# Mutations in a minibinder designed against a BsuPI domain protein

The target was the intracellular proteinase inhibitor BsuPI domain-containing protein of *Haloprofundus marisrubri*.

Target sequence: MCTSVAGCTSFGDSRTTTGQSARVTIVLENPSDTEQRYEIEVVWGEGNRSQFSGVLQPAASDVEMLATTGTAPESATFFVGAANSGQSGTWNPTDCPDYRVDAVIENGNPSFETTCQV

Starting binder sequence: MLRYNFKITVKYKYKGEDKINTKYYSFIAYYEEDKKEDANEMLLKLYEKIQKLFKKKELEVIQLRIKAKIEKNN

A model of the two together, with the target as the first chain:
């Protein structure tokens, strides 16, 4: 394989029902001078739920990647929570198999921008 | 110098089974600050390695989580 797969399937089977796996990358930044607690929840369709929490030290960042395999659902939800509030968003992993959320947590409040990385 | 602490969680199952199993990996890597490697690129490389490993063992990966904690060490 060169630097790209060239969009081919190595076994020549396009499978009519097989989706592609999907992933989401969540970048969390704490630009403040105090610790910031956070919670992340990702729900893939109506199925798997992933929940994590953590603490960002002052001026620190964490990167989280979650991936699922099998058929990507047509809907997924992410949630980013902090001490004072939370925000969520929805995307379509079938349309965007490589989703990115850039979250900044300040004063217990998250804000984020989202990007489809393909 | 940047210190990357990688923690990987793989949820998987054996063929035909409903039970979900979990595997953990952890390691540390160091990179110079002037080498602009996106943490996302490193995560993608790890993702591909884990997928290949589990496919070789005939295990179905249900969910893959890769966390990178990045610290400056100047």
């Amino acid at each position: 394989m060169c630097t790209s797969v060239a969009g081919c399937t190595s076994f020549g089977d396009s499978r009519t029902t097989t989706g592609q796996s999907a992933r989401v990358t969540i970048v969390l930044e704490n630009p403040s001078d105090t610790e910031q607690r956070y919670e992340i929840e990702v729900v893939w369709g109506e199925g798997n739920r992933s929940q994590f929490s953590g603490v960002l030290q002052p001026a620190a960042s964490d990167v989280e990647m979650l991936a699922t395999t099998g058929t990507a659902p047509e809907s997924a939800t992410f949630f980013v929570g902090a001490a004072n509030s939370g925000q969520s968003g929805t995307w379509n992993p079938t349309d965007c198999p490589d989703y990115r959320v850039d979250a900044v947590i300040e004063n217990g409040n998250p804000s984020f921008e989202t990007t489809c990385q393909v | 110098m940047l210190r990357y602490n990688f923690k990987i969680t793989v949820k998987y199952k054996y063929k035909g089974e409903d039970k979900i199993n979990t595997k953990y990996y952890s390691f540390i890597a160091y990179y110079e600050e002037d080498k602009k490697e996106d943490a996302n690129e490193m995560l993608l490389k790890l993702y591909e390695k884990i997928q290949k490993l589990f496919k070789k063992k005939e295990l179905e990966v249900i969910q893959l989580r890769i966390k990178a904690k990045i610290e400056k060490n100047n």

Nothing was measured in the laboratory; all structures and effects on binding are computed predictions.

## 1. p.Lys67Ser

Lys67, in the binder's third strand, had no assignable contacts because the starting design could not be placed reliably on the target. The mutant ranked higher and became the parent. Ser67 formed a hydrogen bond with target Glu64, suggesting that a short hydroxyl side chain suited this spot better than a long, flexible amine.

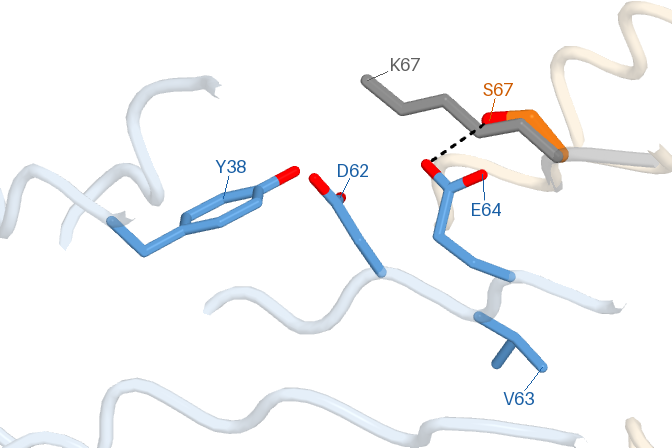
p.Lys67Ser near target Tyr38, Asp62, Val63 and Glu64, with the old side chain in gray, the new one in orange and target residues in blue. Only one of the repeated predictions is pictured each time, with dashes for its possible hydrogen bonds; the text goes by what most predictions agree on, which may be fewer bonds.

## 2. p.Ile62Val

Binder Ile62, also in the third strand, made a main-chain hydrogen bond with target Thr69. Predicted binding was essentially unchanged by valine, and the parent was retained. Val62 only grazed Thr69, so that bond apparently contributed little here.

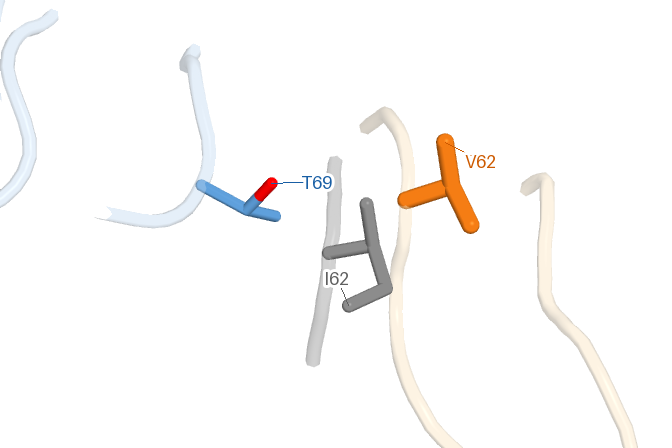
p.Ile62Val beside target Thr69.

## 3. p.Ile62Gln

The same isoleucine, bonded through its backbone to target Thr69, was replaced with polar glutamine. This mutant ranked level with the parent and was not kept. Gln62 preserved the bond, and binder Ile70 gained contact with target Ser61. Position 62 did not appear to need a hydrophobic side chain.

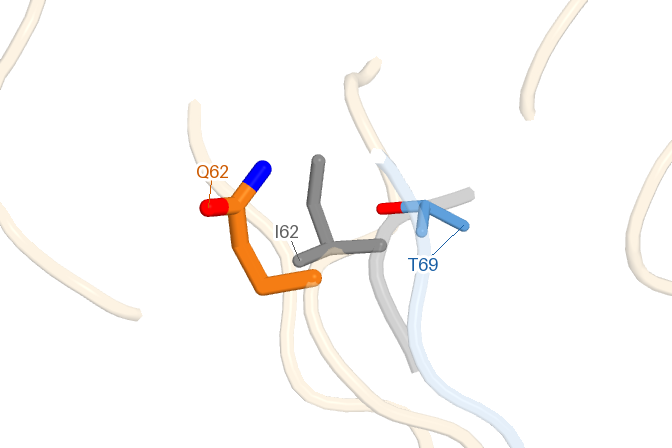
p.Ile62Gln beside target Thr69.

## 4. p.Ile66His

Ile66, in the binder's third strand, lay against target Met65 and shared a backbone hydrogen bond with it. Histidine was predicted to impair binding severely and was rejected. The mutant could not be positioned reliably. A polar ring was probably a poor substitute for a branched aliphatic group that favors strand structure and complements methionine.

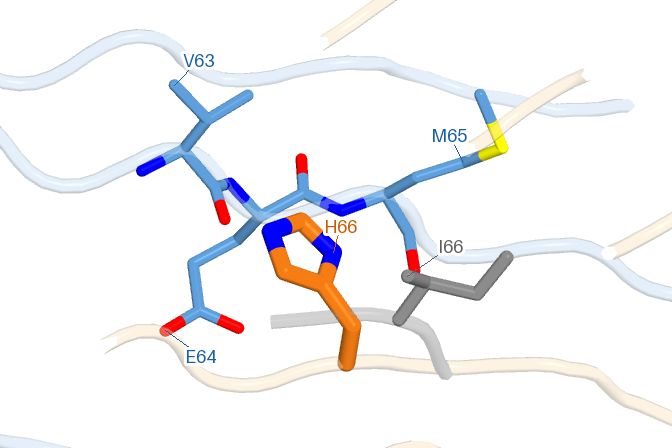
p.Ile66His overlaid on the parent's pose, with target Val63, Glu64 and Met65.

## 5. p.Asn40His

Asn40, in the binder's helix, was hydrogen-bonded to target Thr25. Predicted binding improved with histidine, and this mutant became the parent. His40 rested against target Thr25 and Gln117 and formed hydrogen bonds with target Asp98 and Gln117. The imidazole probably helped by offering a broader contact surface while remaining able to donate and accept hydrogen bonds.

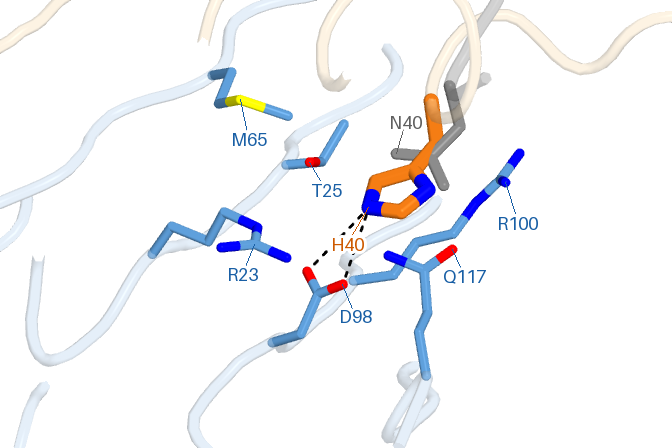
p.Asn40His among target Arg23, Thr25, Met65, Asp98, Arg100 and Gln117.

## 6. p.Ser67Lys

Binder Ser67, hydrogen-bonded to target Glu64, was reverted to lysine. The mutant ranked lower, so serine stayed. Lys67 leaned against Glu64 without the hydrogen bond, which suggested that a well-placed polar group mattered more than an opposite charge nearby.

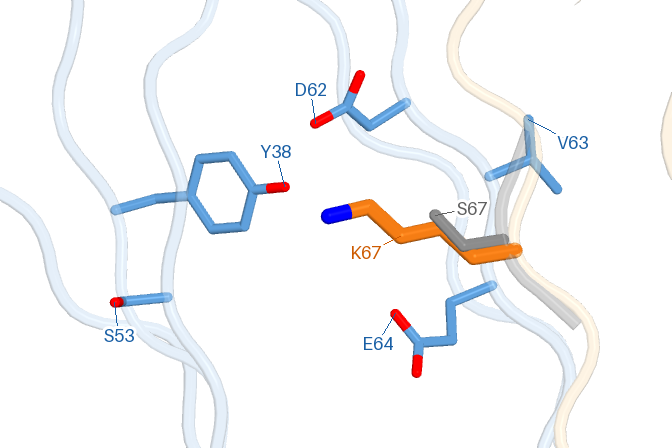
p.Ser67Lys with target Tyr38, Ser53, Asp62, Val63 and Glu64.

## 7. p.Ile66Tyr

Tyrosine replaced binder Ile66, which had both side-chain and backbone contact with target Met65. Predicted binding was greatly reduced, and the parent stood. Tyr66 kept both interactions, but the binder shifted. It lost the salt bridge from its Asp38 to target Arg100, the contact of its Ala39 with target Val63, and the hydrogen bond from its His40 to target Asp98. Together with the histidine result, this suggested that a ring at position 66 disturbed the seating of the binder.

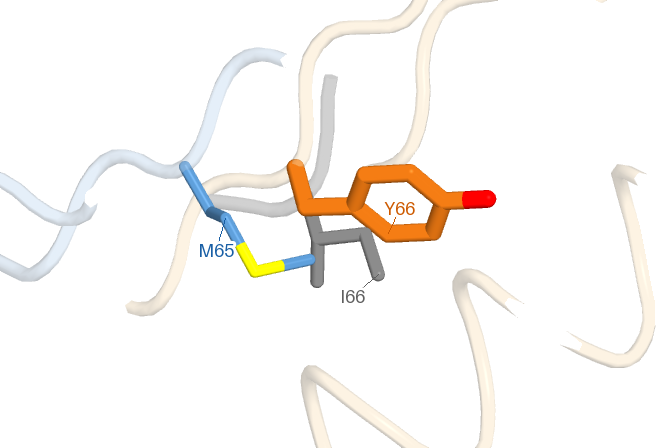
p.Ile66Tyr beside target Met65.

## 8. p.Leu43Trp

Leu43, in the binder's helix, sat against target Val63 and Met65. The tryptophan mutant ranked far below the parent and was discarded. No dependable binding pose emerged, most likely because the indole was too bulky for the space between the helix and the target strand.

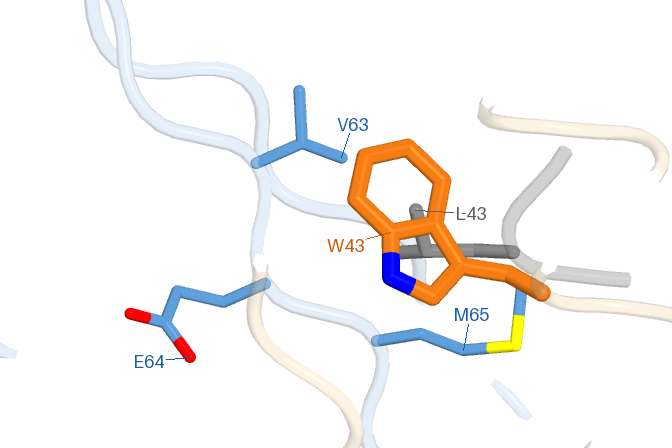
p.Leu43Trp with target Val63, Glu64 and Met65.

## 9. p.Leu64Val

Leu64, in the binder's third strand, paired with target Ala67 through a backbone hydrogen bond. Valine made no appreciable difference to predicted binding and was not adopted. The bond persisted, as expected for an interaction that did not involve the side chain.

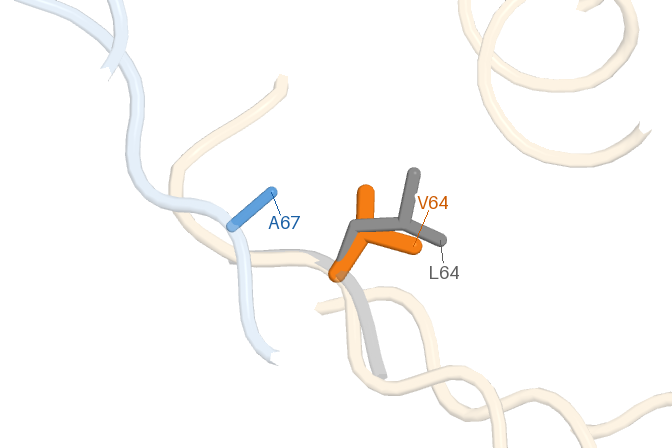
p.Leu64Val beside target Ala67.

## 10. p.Ala39Ser

Ala39, in the binder's helix, touched target Val63. The serine mutant ranked about the same, leaving the parent in place. Ser39 maintained the contact, and its hydroxyl seemed to be accommodated without adding anything.

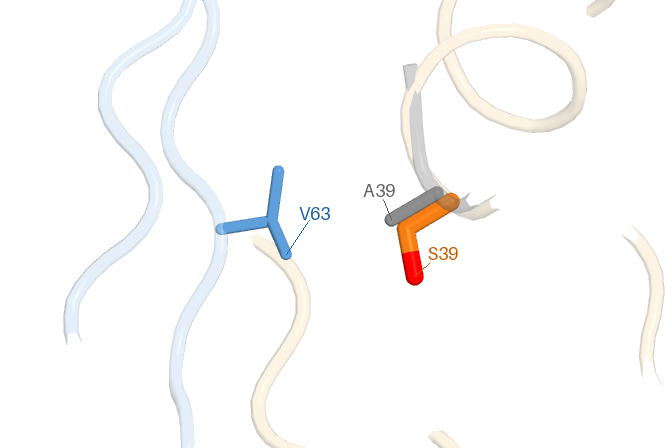
p.Ala39Ser beside target Val63.

## 11. p.Leu43Ala and p.Ile62Val

In the current parent, binder Leu43 contacted target Val63 and Met65, while binder Ile62 only brushed target Ala67, Thr68 and Thr69. Together the mutations were predicted to improve binding, and both were carried forward.

Ala43 made only faint contact with Val63 and Met65, and Val62 formed a hydrogen bond involving the backbone with Thr68. Binder Tyr4 gained a hydrogen bond to the main chain of target Ser61, while binder Ile70 gained contact with target Ala60 and a backbone hydrogen bond to target Asp62. The links from binder Asp38, Ala39 and His40 to target Arg100, Val63 and Asp98, respectively, were lost.

Less bulk at position 43 may have let the helix settle differently, consistent with the poor tolerance of tryptophan. However, p.Leu43Ala was never tested alone, and p.Ile62Val had been neutral only in an earlier parent, so the gain could not be assigned to either.

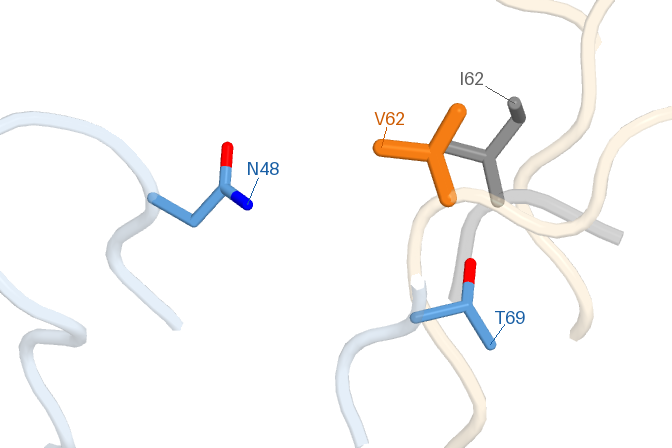
p.Ile62Val with target Asn48 and Thr69.

## 12. p.His40Lys

Binder His40 now lay against target Val63 and was hydrogen-bonded to the backbone of target Ser61. With lysine, predicted binding fell sharply, and histidine was retained. Lys40 instead contacted target Thr25 and Arg100, bringing two positive charges together. That repulsion and the loss of the histidine's contacts probably outweighed a new salt bridge between binder Lys69 and target Glu64.

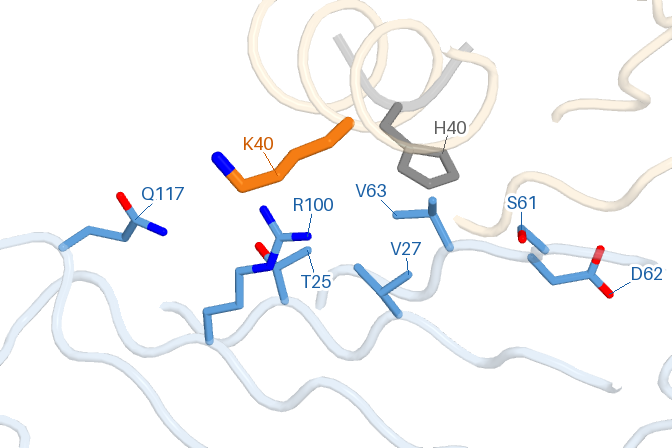
p.His40Lys among target Thr25, Val27, Ser61, Asp62, Val63, Arg100 and Gln117.

## 13. p.Glu37Ser and p.Gln51Leu

Both positions lay in the binder's helix. Glu37 had no persistent target contact, and Gln51 only skimmed target Ser21 and Thr69. The double mutant ranked better and became the parent. Neither Ser37 nor Leu51 engaged the target consistently, so the contacts did not explain the gain, and the two effects could not be separated.

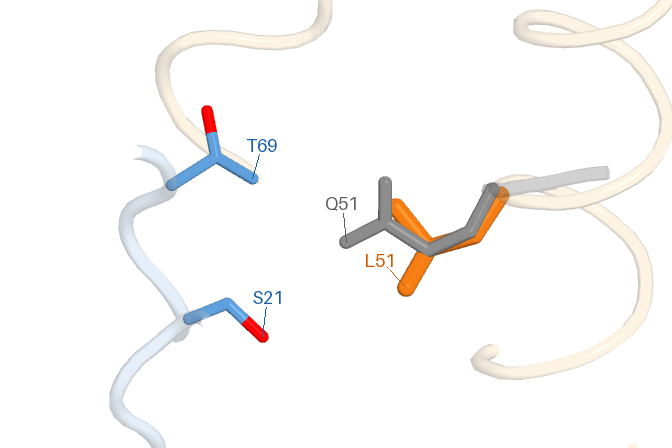
p.Gln51Leu with target Ser21 and Thr69.

## 14. p.Leu64Val and p.Ser67Lys

Binder Leu64 was paired with the backbone of target Ala67, and binder Ser67 was hydrogen-bonded to target Glu64. Changing both reduced predicted binding substantially, and neither mutation was kept.

Val64 preserved the pairing and Lys67 formed a salt bridge with Glu64, but the binder moved. Its Ala39 regained target Val63, and its His40 touched and hydrogen-bonded to target Thr25. Meanwhile, binder Tyr4 lost its bond to target Ser61, and binder Lys36 lost its hold on target Ala59 and Ser61. The earlier single mutants made lysine the likelier cause, although this pair did not isolate it.

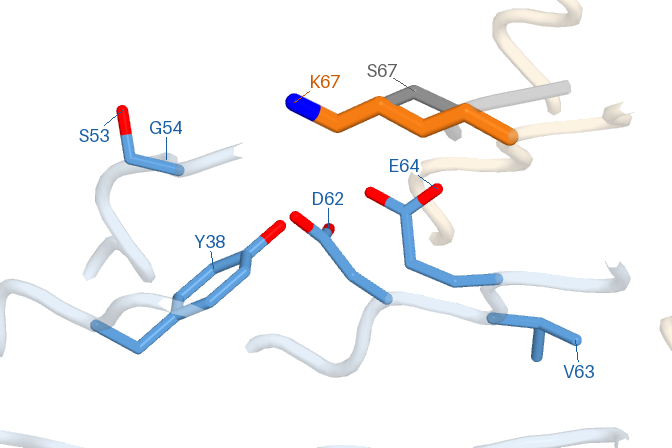
p.Ser67Lys with target Tyr38, Ser53, Gly54, Asp62, Val63 and Glu64.

## 15. p.Val62Tyr

Binder Val62 shared a main-chain hydrogen bond with target Thr69. Tyrosine left predicted binding about where it was, and valine remained. Tyr62 made only glancing contact with target Asn48, Thr68 and Thr69. As with the earlier single mutations here, side-chain identity seemed to matter little.

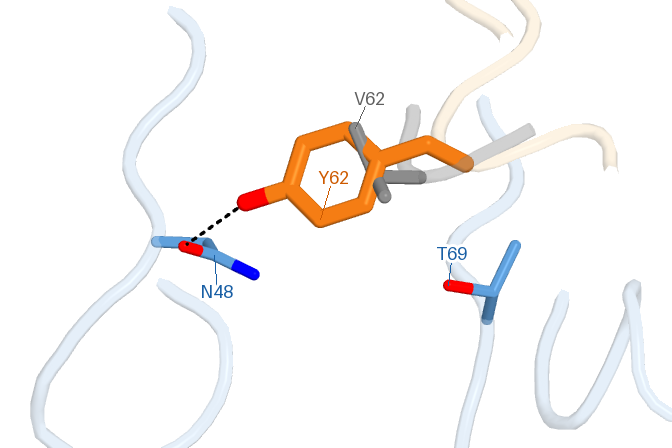
p.Val62Tyr with target Asn48 and Thr69.

## 16. p.Ser67Lys

Lysine was introduced alone into the current parent, replacing the binder serine that hydrogen-bonded to target Glu64. The mutant ranked worse and was not retained. The binder adopted a different pose, with Lys67 against target Asp62 and hydrogen-bonded to the backbone of target Ser53. Serine had been favored in every comparison, probably because its short reach fitted Glu64. Since this drop was smaller than that of mutant 14, p.Leu64Val may also have contributed there.

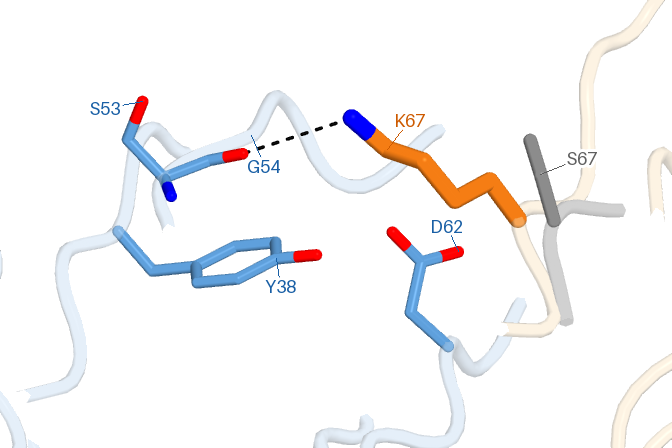
p.Ser67Lys with the parent overlaid on the mutant's pose, showing target Tyr38, Ser53, Gly54 and Asp62.

## Best design and the target's preferences

Mutant 13 was the best design overall, carrying p.Glu37Ser, p.Asn40His, p.Leu43Ala, p.Gln51Leu, p.Ile62Val and p.Lys67Ser. It ranked far above the starting design, and its interface was predicted with confidence.

Final binder sequence: MLRYNFKITVKYKYKGEDKINTKYYSFIAYYEEDKKSDAHEMALKLYEKILKLFKKKELEVVQLRISAKIEKNN

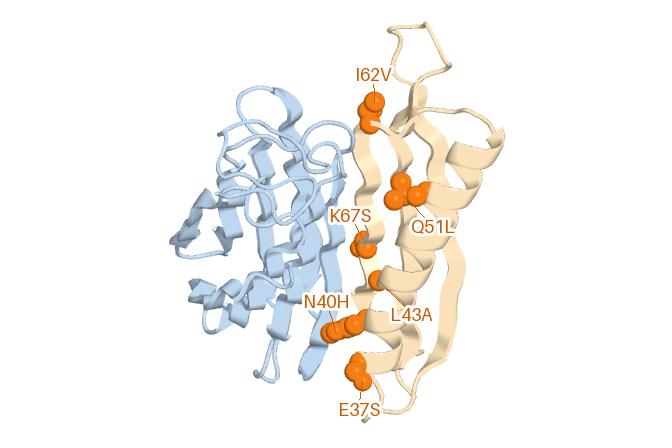
The final complex, with the target in pale blue, the binder in pale orange and side chains that differ from the start as orange spheres.

The predictions favored a binder that paired its third strand with the target's, joining the backbones of binder Val62, Leu64, Ile66 and Ala68 to those of target Thr69, Ala67, Met65 and Val63, respectively. Basic residues complemented nearby acids: binder Arg65, Lys69 and Lys72 formed salt bridges with target Glu64, Asp62 and Glu35, respectively. From the helix, Leu44 and Tyr47 covered target Met65, while Lys36 and His40 joined binder Tyr4 in engaging the stretch from target Ala59 to Val63. Many of these positions were never varied, so their side-chain preferences remained untested.

Among the positions tested, the predictions favored aliphatic isoleucine at binder position 66, a short hydrogen-bonding serine at 67 and histidine at 40. Alanine at 43 and the Ser37 and Leu51 pair were supported only by double mutants. Position 62 tolerated varied side chains, and conservative single changes at 39 and 64 were neutral. The predictions argued against rings at 66, tryptophan at 43, lysine at 40 near target Arg100, and lysine at 67, even when it could form a salt bridge.